# A minibinder against the hydrogenase subunit HndA

The target is the bacterial NADP-reducing hydrogenase subunit HndA.

Target sequence: MAQTEVPEKANVLEISPEQLSELEHVLGDYQGKPGMLIQALHAAQNLIGYLPPPVLRTVAKVLDISLSEVYGVVTFYHFFSMKPRGKHVIQVCLGTACYVRGGQEILTQLQKELSIDVGEVTEDGLYSLEVMRCAGACGLAPVVRIDSDVHKRVNPSHITNILKNYQ

Starting binder: GKRQTARRYLEYLKFLDPEEEKEMAKDMGNFMERLFSKKARKDFKKWMKKKEKEAGGFPHFSDKFLKDLKKLMDKFAQ

The predicted pose of the binder on its target:
């Protein structure tokens, strides 16, 4: 499809008109509700995969919040990513229960197999690797979340098999 | 840490259009105070005033401006 002419600063990590339309729809749930910025940013990041400037402008517009305030929150909370997320987001729990039951070993295995560090994306764009702290559900440890799927009592030697379901 | 947060802030500033730069600048002092200190806010305001004089108006967020801002924030993070 031929590109239309792009404004001076819009060329930096474009979001399709379809993505922006869907984003505005999702953000409508937070409109007119005070104190919802962080939740709206979470929803936007889950939908788009990361928070580039066009997404942040849309959040500011829909929630009627200054772009400055949105930038402040996104920069302060390092959970929010400026980099494109991979097709699948892997979150390894390093909360106390999961750490004791081998969460670090799972993280190390993933870093090795994917050849990336925490906060990075594989070269093929398939996986992002992140850490989290789950609610401390000790009977479920160690926990790995992939997208919206929660994997419980994960065995480090079997992580490759789990990843086969996420292509 | 404070240096990582400052770096993230700088990355987003690169993509602002001229109107957004002016609006962002109104709150940059608050960001400096929140991340660093009240003294950092005061020092930033003096620094920004010098930049305005050098530019003869609003100093847009060129690569040079952002490099200078990074150096200033690195000092605040010490």

All structures and binding changes described here are computed predictions, not measurements.

## The binder's first two helices

The model suggests that K to E at position 14 of the binder, with R to W at position 34, leaves affinity far lower than before. In the starting design, K14 only grazes target K9, while R34 rests against target F76. The variant cannot be placed reliably on the target, so the charge reversal and the bulky indole both remain possible causes.

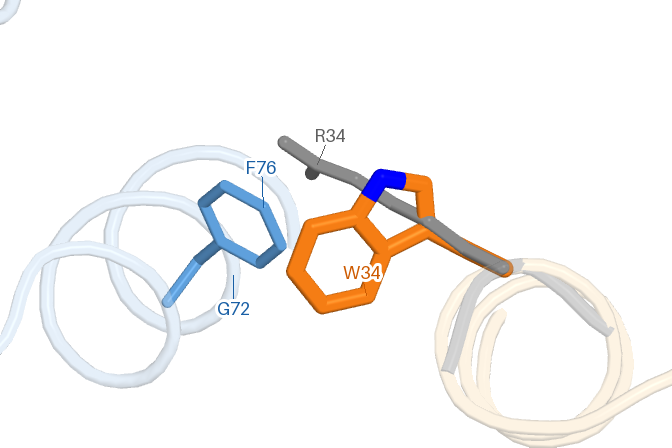
R to W at position 34 near target G72 and F76, overlaid on the earlier pose, with the old side chain gray, the new one orange and target residues blue. Only one of the repeated predictions is pictured each time, with dashes for its possible hydrogen bonds; only those that persist from model to model count as bonds in the text.

The variant with E to Q at position 11 is predicted to behave like the starting design, which remains the current lead. The neutral amide loses most of the glutamate's contact with target M82, while binder Y12 gains a hydrogen bond to that residue's backbone. Removing the charge alone seems to offer little.

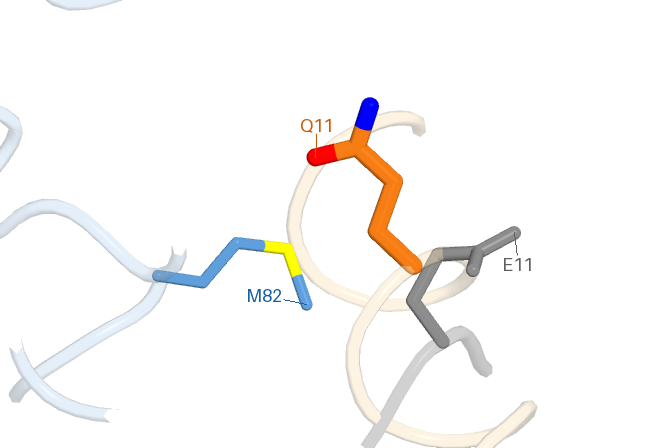
E to Q at position 11, beside target M82.

With Y to L at position 12, predicted binding improves. The tyrosine lies against target L56, Y71, V74 and M82 and hydrogen-bonds to the backbone of target L51. Leucine keeps only the packing with L56, Y71 and M82, but binder Q4 gains a hydrogen bond to target E120, and binder R8 reaches target M82. A smaller hydrophobic side chain may let the first helix settle more favorably. This variant becomes the current lead.

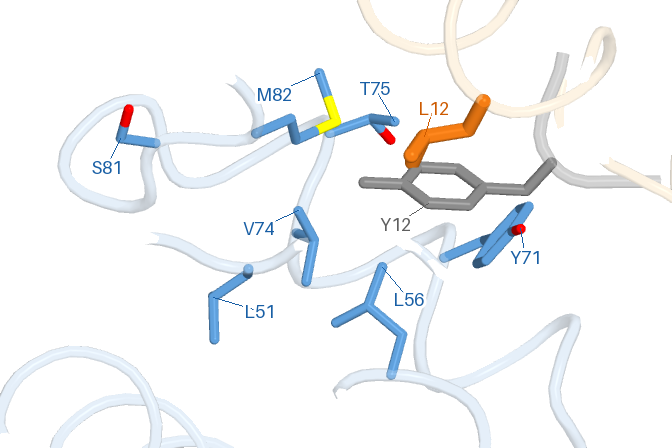
Y to L at position 12, among target L51, L56, Y71, V74 and M82.

The model suggests that D to L at position 17, with F to N at position 31, raises affinity. In the binder's loop, leucine lies against target R57, which the aspartate hardly reaches. On the second helix, asparagine trades packing with target F76 for hydrogen bonds to the side chain and backbone of target S68. Binder L13, R34 and L35 also gain contacts along that target helix. Either replacement could account for the gain, and both are carried forward.

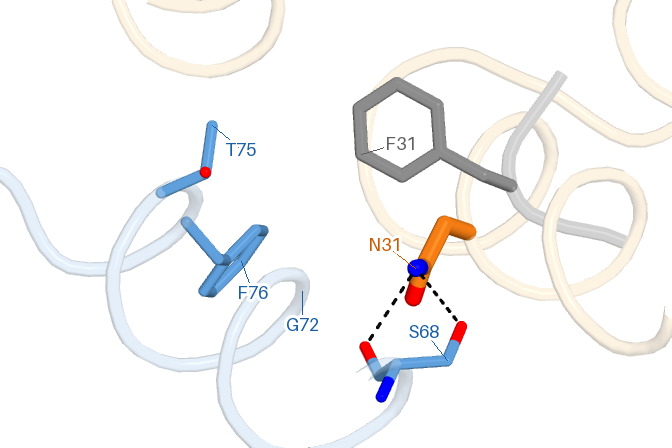
F to N at position 31, with target S68, G72, T75 and F76.

## The amino terminus and the second helix

The variant with G to S at position 1 is modelled as equivalent to the current lead and is not kept. Either residue merely brushes target H78. Binder Q4 loses its hydrogen bond to that histidine at no evident cost.

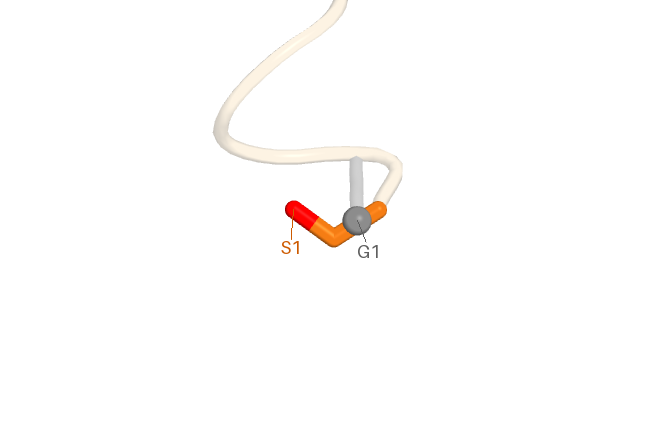
G to S at position 1, with no target residue close enough to draw.

With N to Y at position 31 and L to K at position 35, predicted binding weakens sharply, and no dependable complex emerges. In the current lead, N31 hydrogen-bonds to target S68 and L35 covers target T75 and F76. A large ring may not fit the first site, and a charge may be unwelcome at the second, but the two effects cannot be separated.

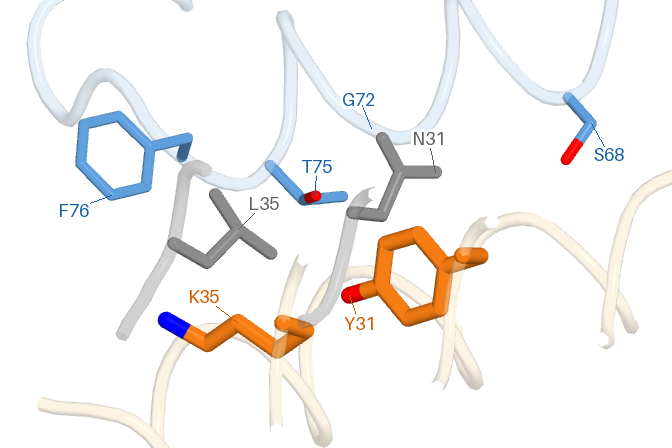
N to Y at position 31 and L to K at position 35, with target S68, G72, T75 and F76.

## The first and third helices

The model suggests that E to Y at position 11 leaves affinity higher than before. In the current lead the glutamate only skims target K83, whereas tyrosine packs against target V12, M82 and K83. Its broad ring plausibly covers nonpolar surface that neither glutamate nor glutamine uses well. Y11 joins the current lead.

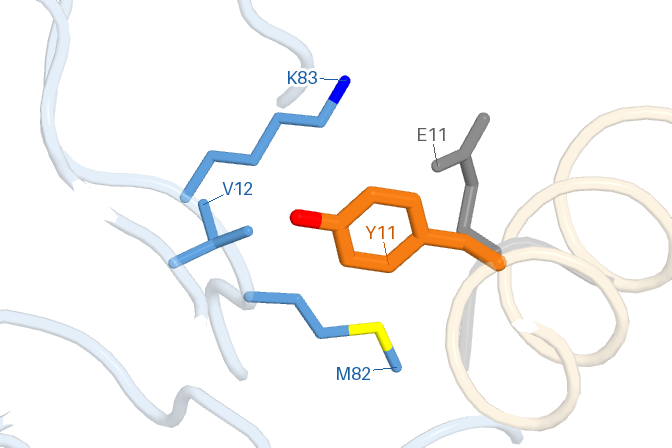
E to Y at position 11, with target V12, M82 and K83.

The variant with D to E at position 43 is expected to bind about as well as the current lead, which stays unchanged. Neither acid makes lasting contact with the target from this site on the third helix.

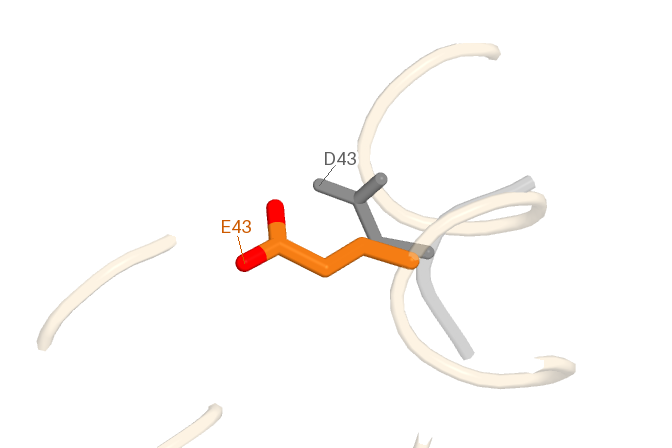
D to E at position 43, with no target residue within drawing range.

With R to E at position 8 and Y to E at position 9, computed binding falls steeply and the binder's placement becomes uncertain. Binder R8 normally hydrogen-bonds to the backbone of target V74, T75, Y77 and F80, while binder Y9 leans on target T75. Glutamate cannot donate hydrogen bonds to backbone carbonyls as arginine does. That is a likely cause, although losing the neighboring ring may also contribute.

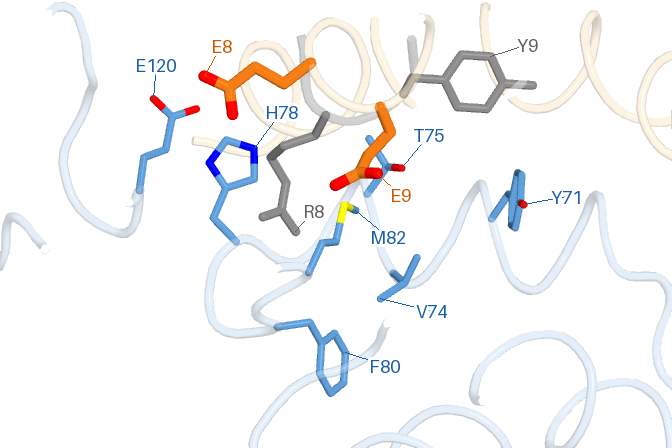
R to E at position 8 and Y to E at position 9, overlaid on the earlier pose near target V74, T75, H78 and F80.

The model suggests that Q to K at position 4, with Y to F at position 9, leaves affinity where it was. Lysine preserves the glutamine's contacts with target H78, V118 and E120, apart from the hydrogen bond to H78. Phenylalanine still meets target T75 and adds target Y71, so the tyrosine hydroxyl appears dispensable. Neither replacement is kept.

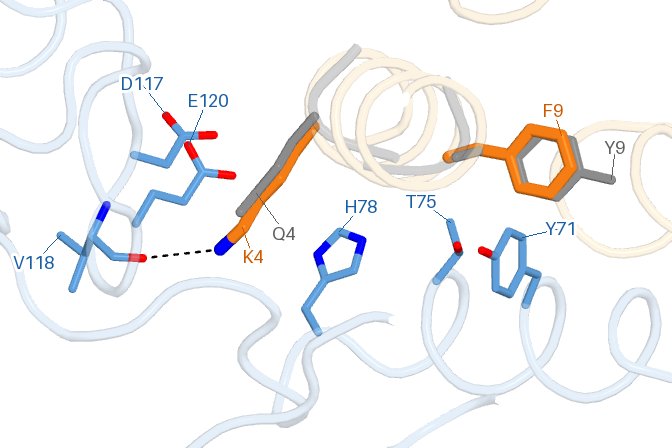
Q to K at position 4 and Y to F at position 9, with target Y71, T75, H78, V118 and E120.

## Around target Y71, F76 and M82

The variant with L to F at position 12 is predicted to be a weaker binder, so leucine stays. Both side chains touch target L56, Y71 and M82, and the contacts alone do not explain the loss. The earlier comparison with tyrosine hints that an aromatic ring fits less comfortably here.

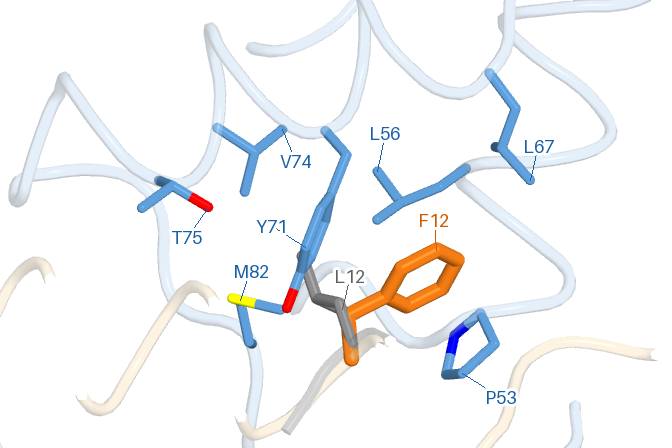
L to F at position 12, among target P53, L56, Y71, V74 and M82.

With Y to N at position 11 and R to I at position 34, modelled binding weakens greatly, leaving no trustworthy pose. Asparagine lacks the ring that spans target V12, M82 and K83. Isoleucine, shorter and branched, may not reach target G72 and F76 as arginine does. Either loss could matter.

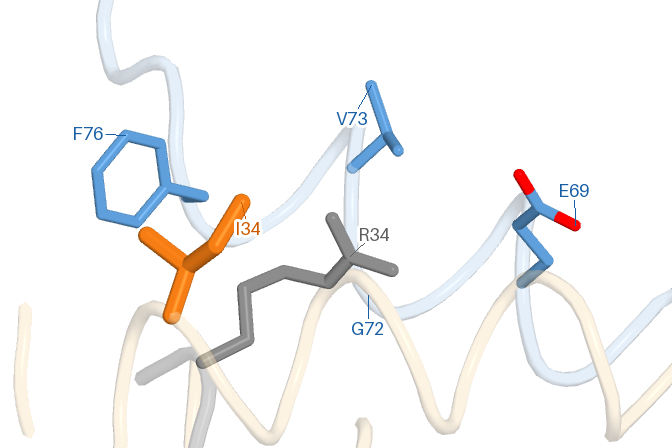
R to I at position 34, overlaid on the earlier pose near target E69, G72, V73 and F76.

The model suggests that Y to E at position 11, with M to F at position 24, lowers affinity. Glutamate gives up the tyrosine's packing for a glancing contact with target K83. Phenylalanine meets target L67, S68 and Y71 just as methionine does, but binder L13 loses target Y71 and binder E20 loses target L67. Undoing the earlier gain at position 11 could explain the decline, so the effect of F24 remains unclear.

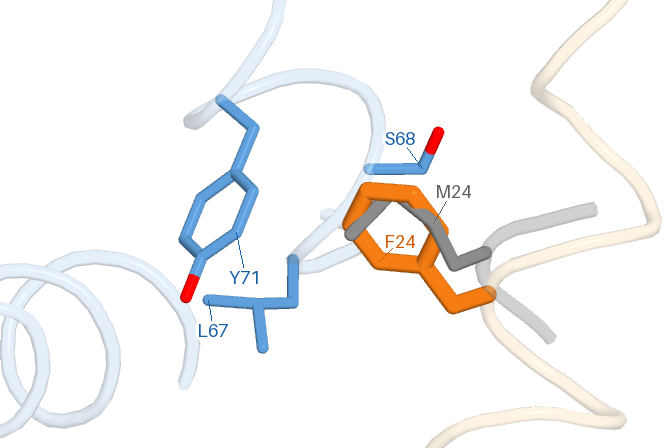
M to F at position 24, with target L67, S68 and Y71.

The variant with R to K at position 34 behaves in the model much like the current lead, which keeps its arginine. Lysine loses contact with target G72 but still lies on target F76, suggesting that either long, basic side chain can serve.

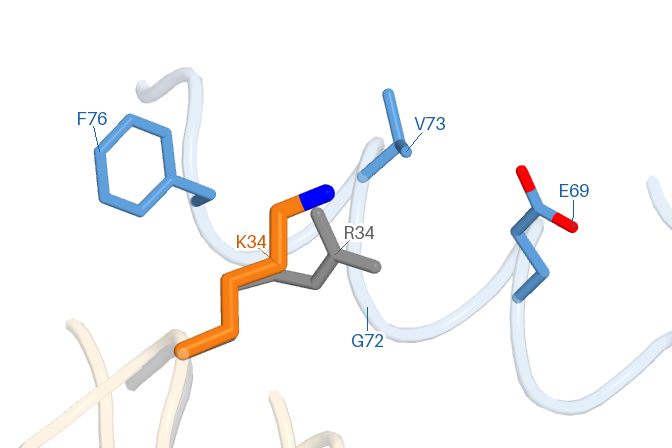
R to K at position 34, with target E69, G72, V73 and F76.

With Q to V at position 4 and L to Y at position 12, predicted binding holds steady. Valine gives up the glutamine's hydrogen bonds and sits against target H78, D117 and E120. Tyrosine regains its bond to the backbone of target L51 and adds target P53 and V74. Since tyrosine ranks below leucine when compared alone, valine or the replacements adopted since may compensate. The pair is not carried forward.

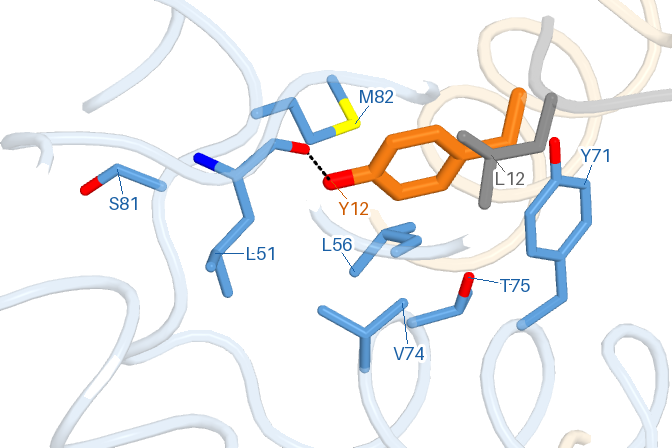
L to Y at position 12, among target L51, L56, Y71, V74 and M82.

## Around target R57, S68 and H78

The model suggests that L to I at position 16, with E to H at position 20, leaves affinity far lower, with no well-defined complex. In the current lead, L16 touches target Y71, while E20 lies against target L67 and forms a salt bridge with target R57. A mostly neutral histidine would forfeit that charge pairing, and isoleucine's branching near the backbone might disturb the loop.

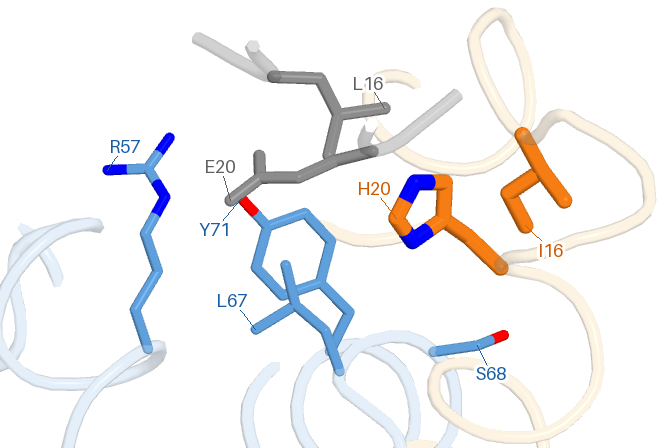
L to I at position 16 and E to H at position 20, overlaid on the earlier pose near target R57, L67, S68 and Y71.

The variant with N to D at position 31 is predicted to be a severely compromised binder. Aspartate keeps the hydrogen bond to the side chain of target S68 but loses the one to its backbone. Binder L13 and R34 also part from target Y71 and F76, respectively. Because the two side chains are nearly the same size, the missing amide donor or the new negative charge is probably responsible.

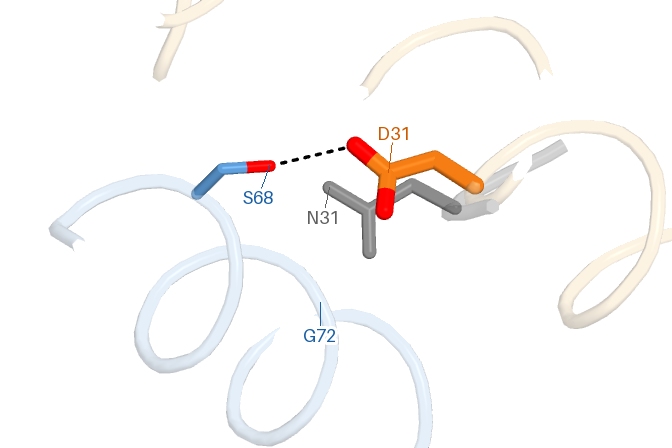
N to D at position 31, with target S68 and G72.

With Q to M at position 4 and M to Q at position 24, expected binding drops heavily, and the model finds no convincing arrangement. Methionine cannot reproduce the glutamine's hydrogen bonds to target H78 and V118, although other variants tolerate lysine or valine there. Suspicion therefore falls on the polar amide replacing binder M24 against target L67, S68 and Y71, but no variant isolates it.

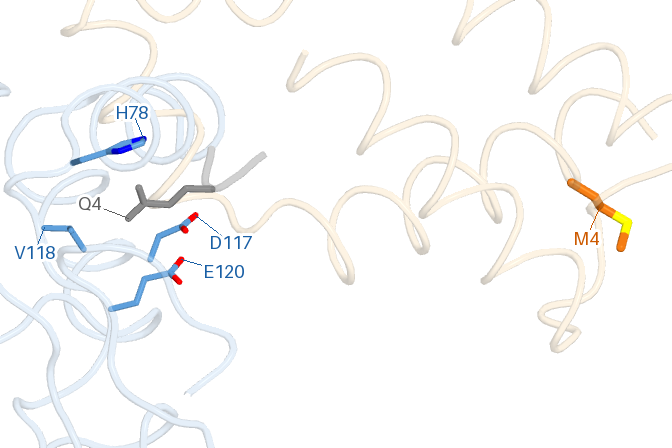
Q to M at position 4, overlaid on the earlier pose near target H78, D117, V118 and E120.

## The whole interface

The best design of the series carries Y11, L12, L17 and N31, and is predicted to bind far better than the start, with a confidently modelled interface.

Final binder: GKRQTARRYLYLLKFLLPEEEKEMAKDMGNNMERLFSKKARKDFKKWMKKKEKEAGGFPHFSDKFLKDLKKLMDKFAQ

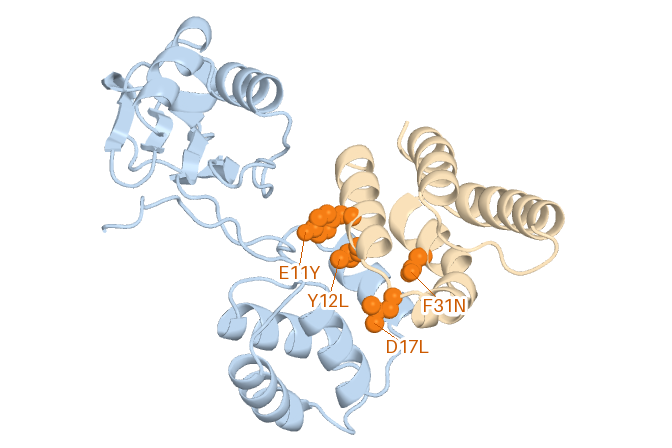
The final complex, with the target pale blue, the binder pale orange and side chains that differ from the start as orange spheres.

On the binder's first helix, the predictions favor tyrosine at position 11 over target V12, M82 and K83, and leucine at position 12 against target L56, Y71 and M82. Arginine at position 8 appears to anchor this helix to the target's backbone, though it is only replaced in a pair. Positions 1 and 43 accept conservative replacements, and position 4 seems permissive.

On the second helix, the clearest preference is for a neutral amide at position 31 that hydrogen-bonds to target S68. Either arginine or lysine suits position 34 beside target F76. Paired replacements give more tentative support to an acid at position 20 facing target R57, hydrophobic side chains at positions 24 and 35, and leucines at loop positions 16 and 17.

The predictions argue directly against aspartate at position 31, phenylalanine at position 12 and glutamate at position 11. They also disfavor combinations that put acids at positions 8 and 9, or polar side chains where the second helix lies against target L67, Y71 and F76.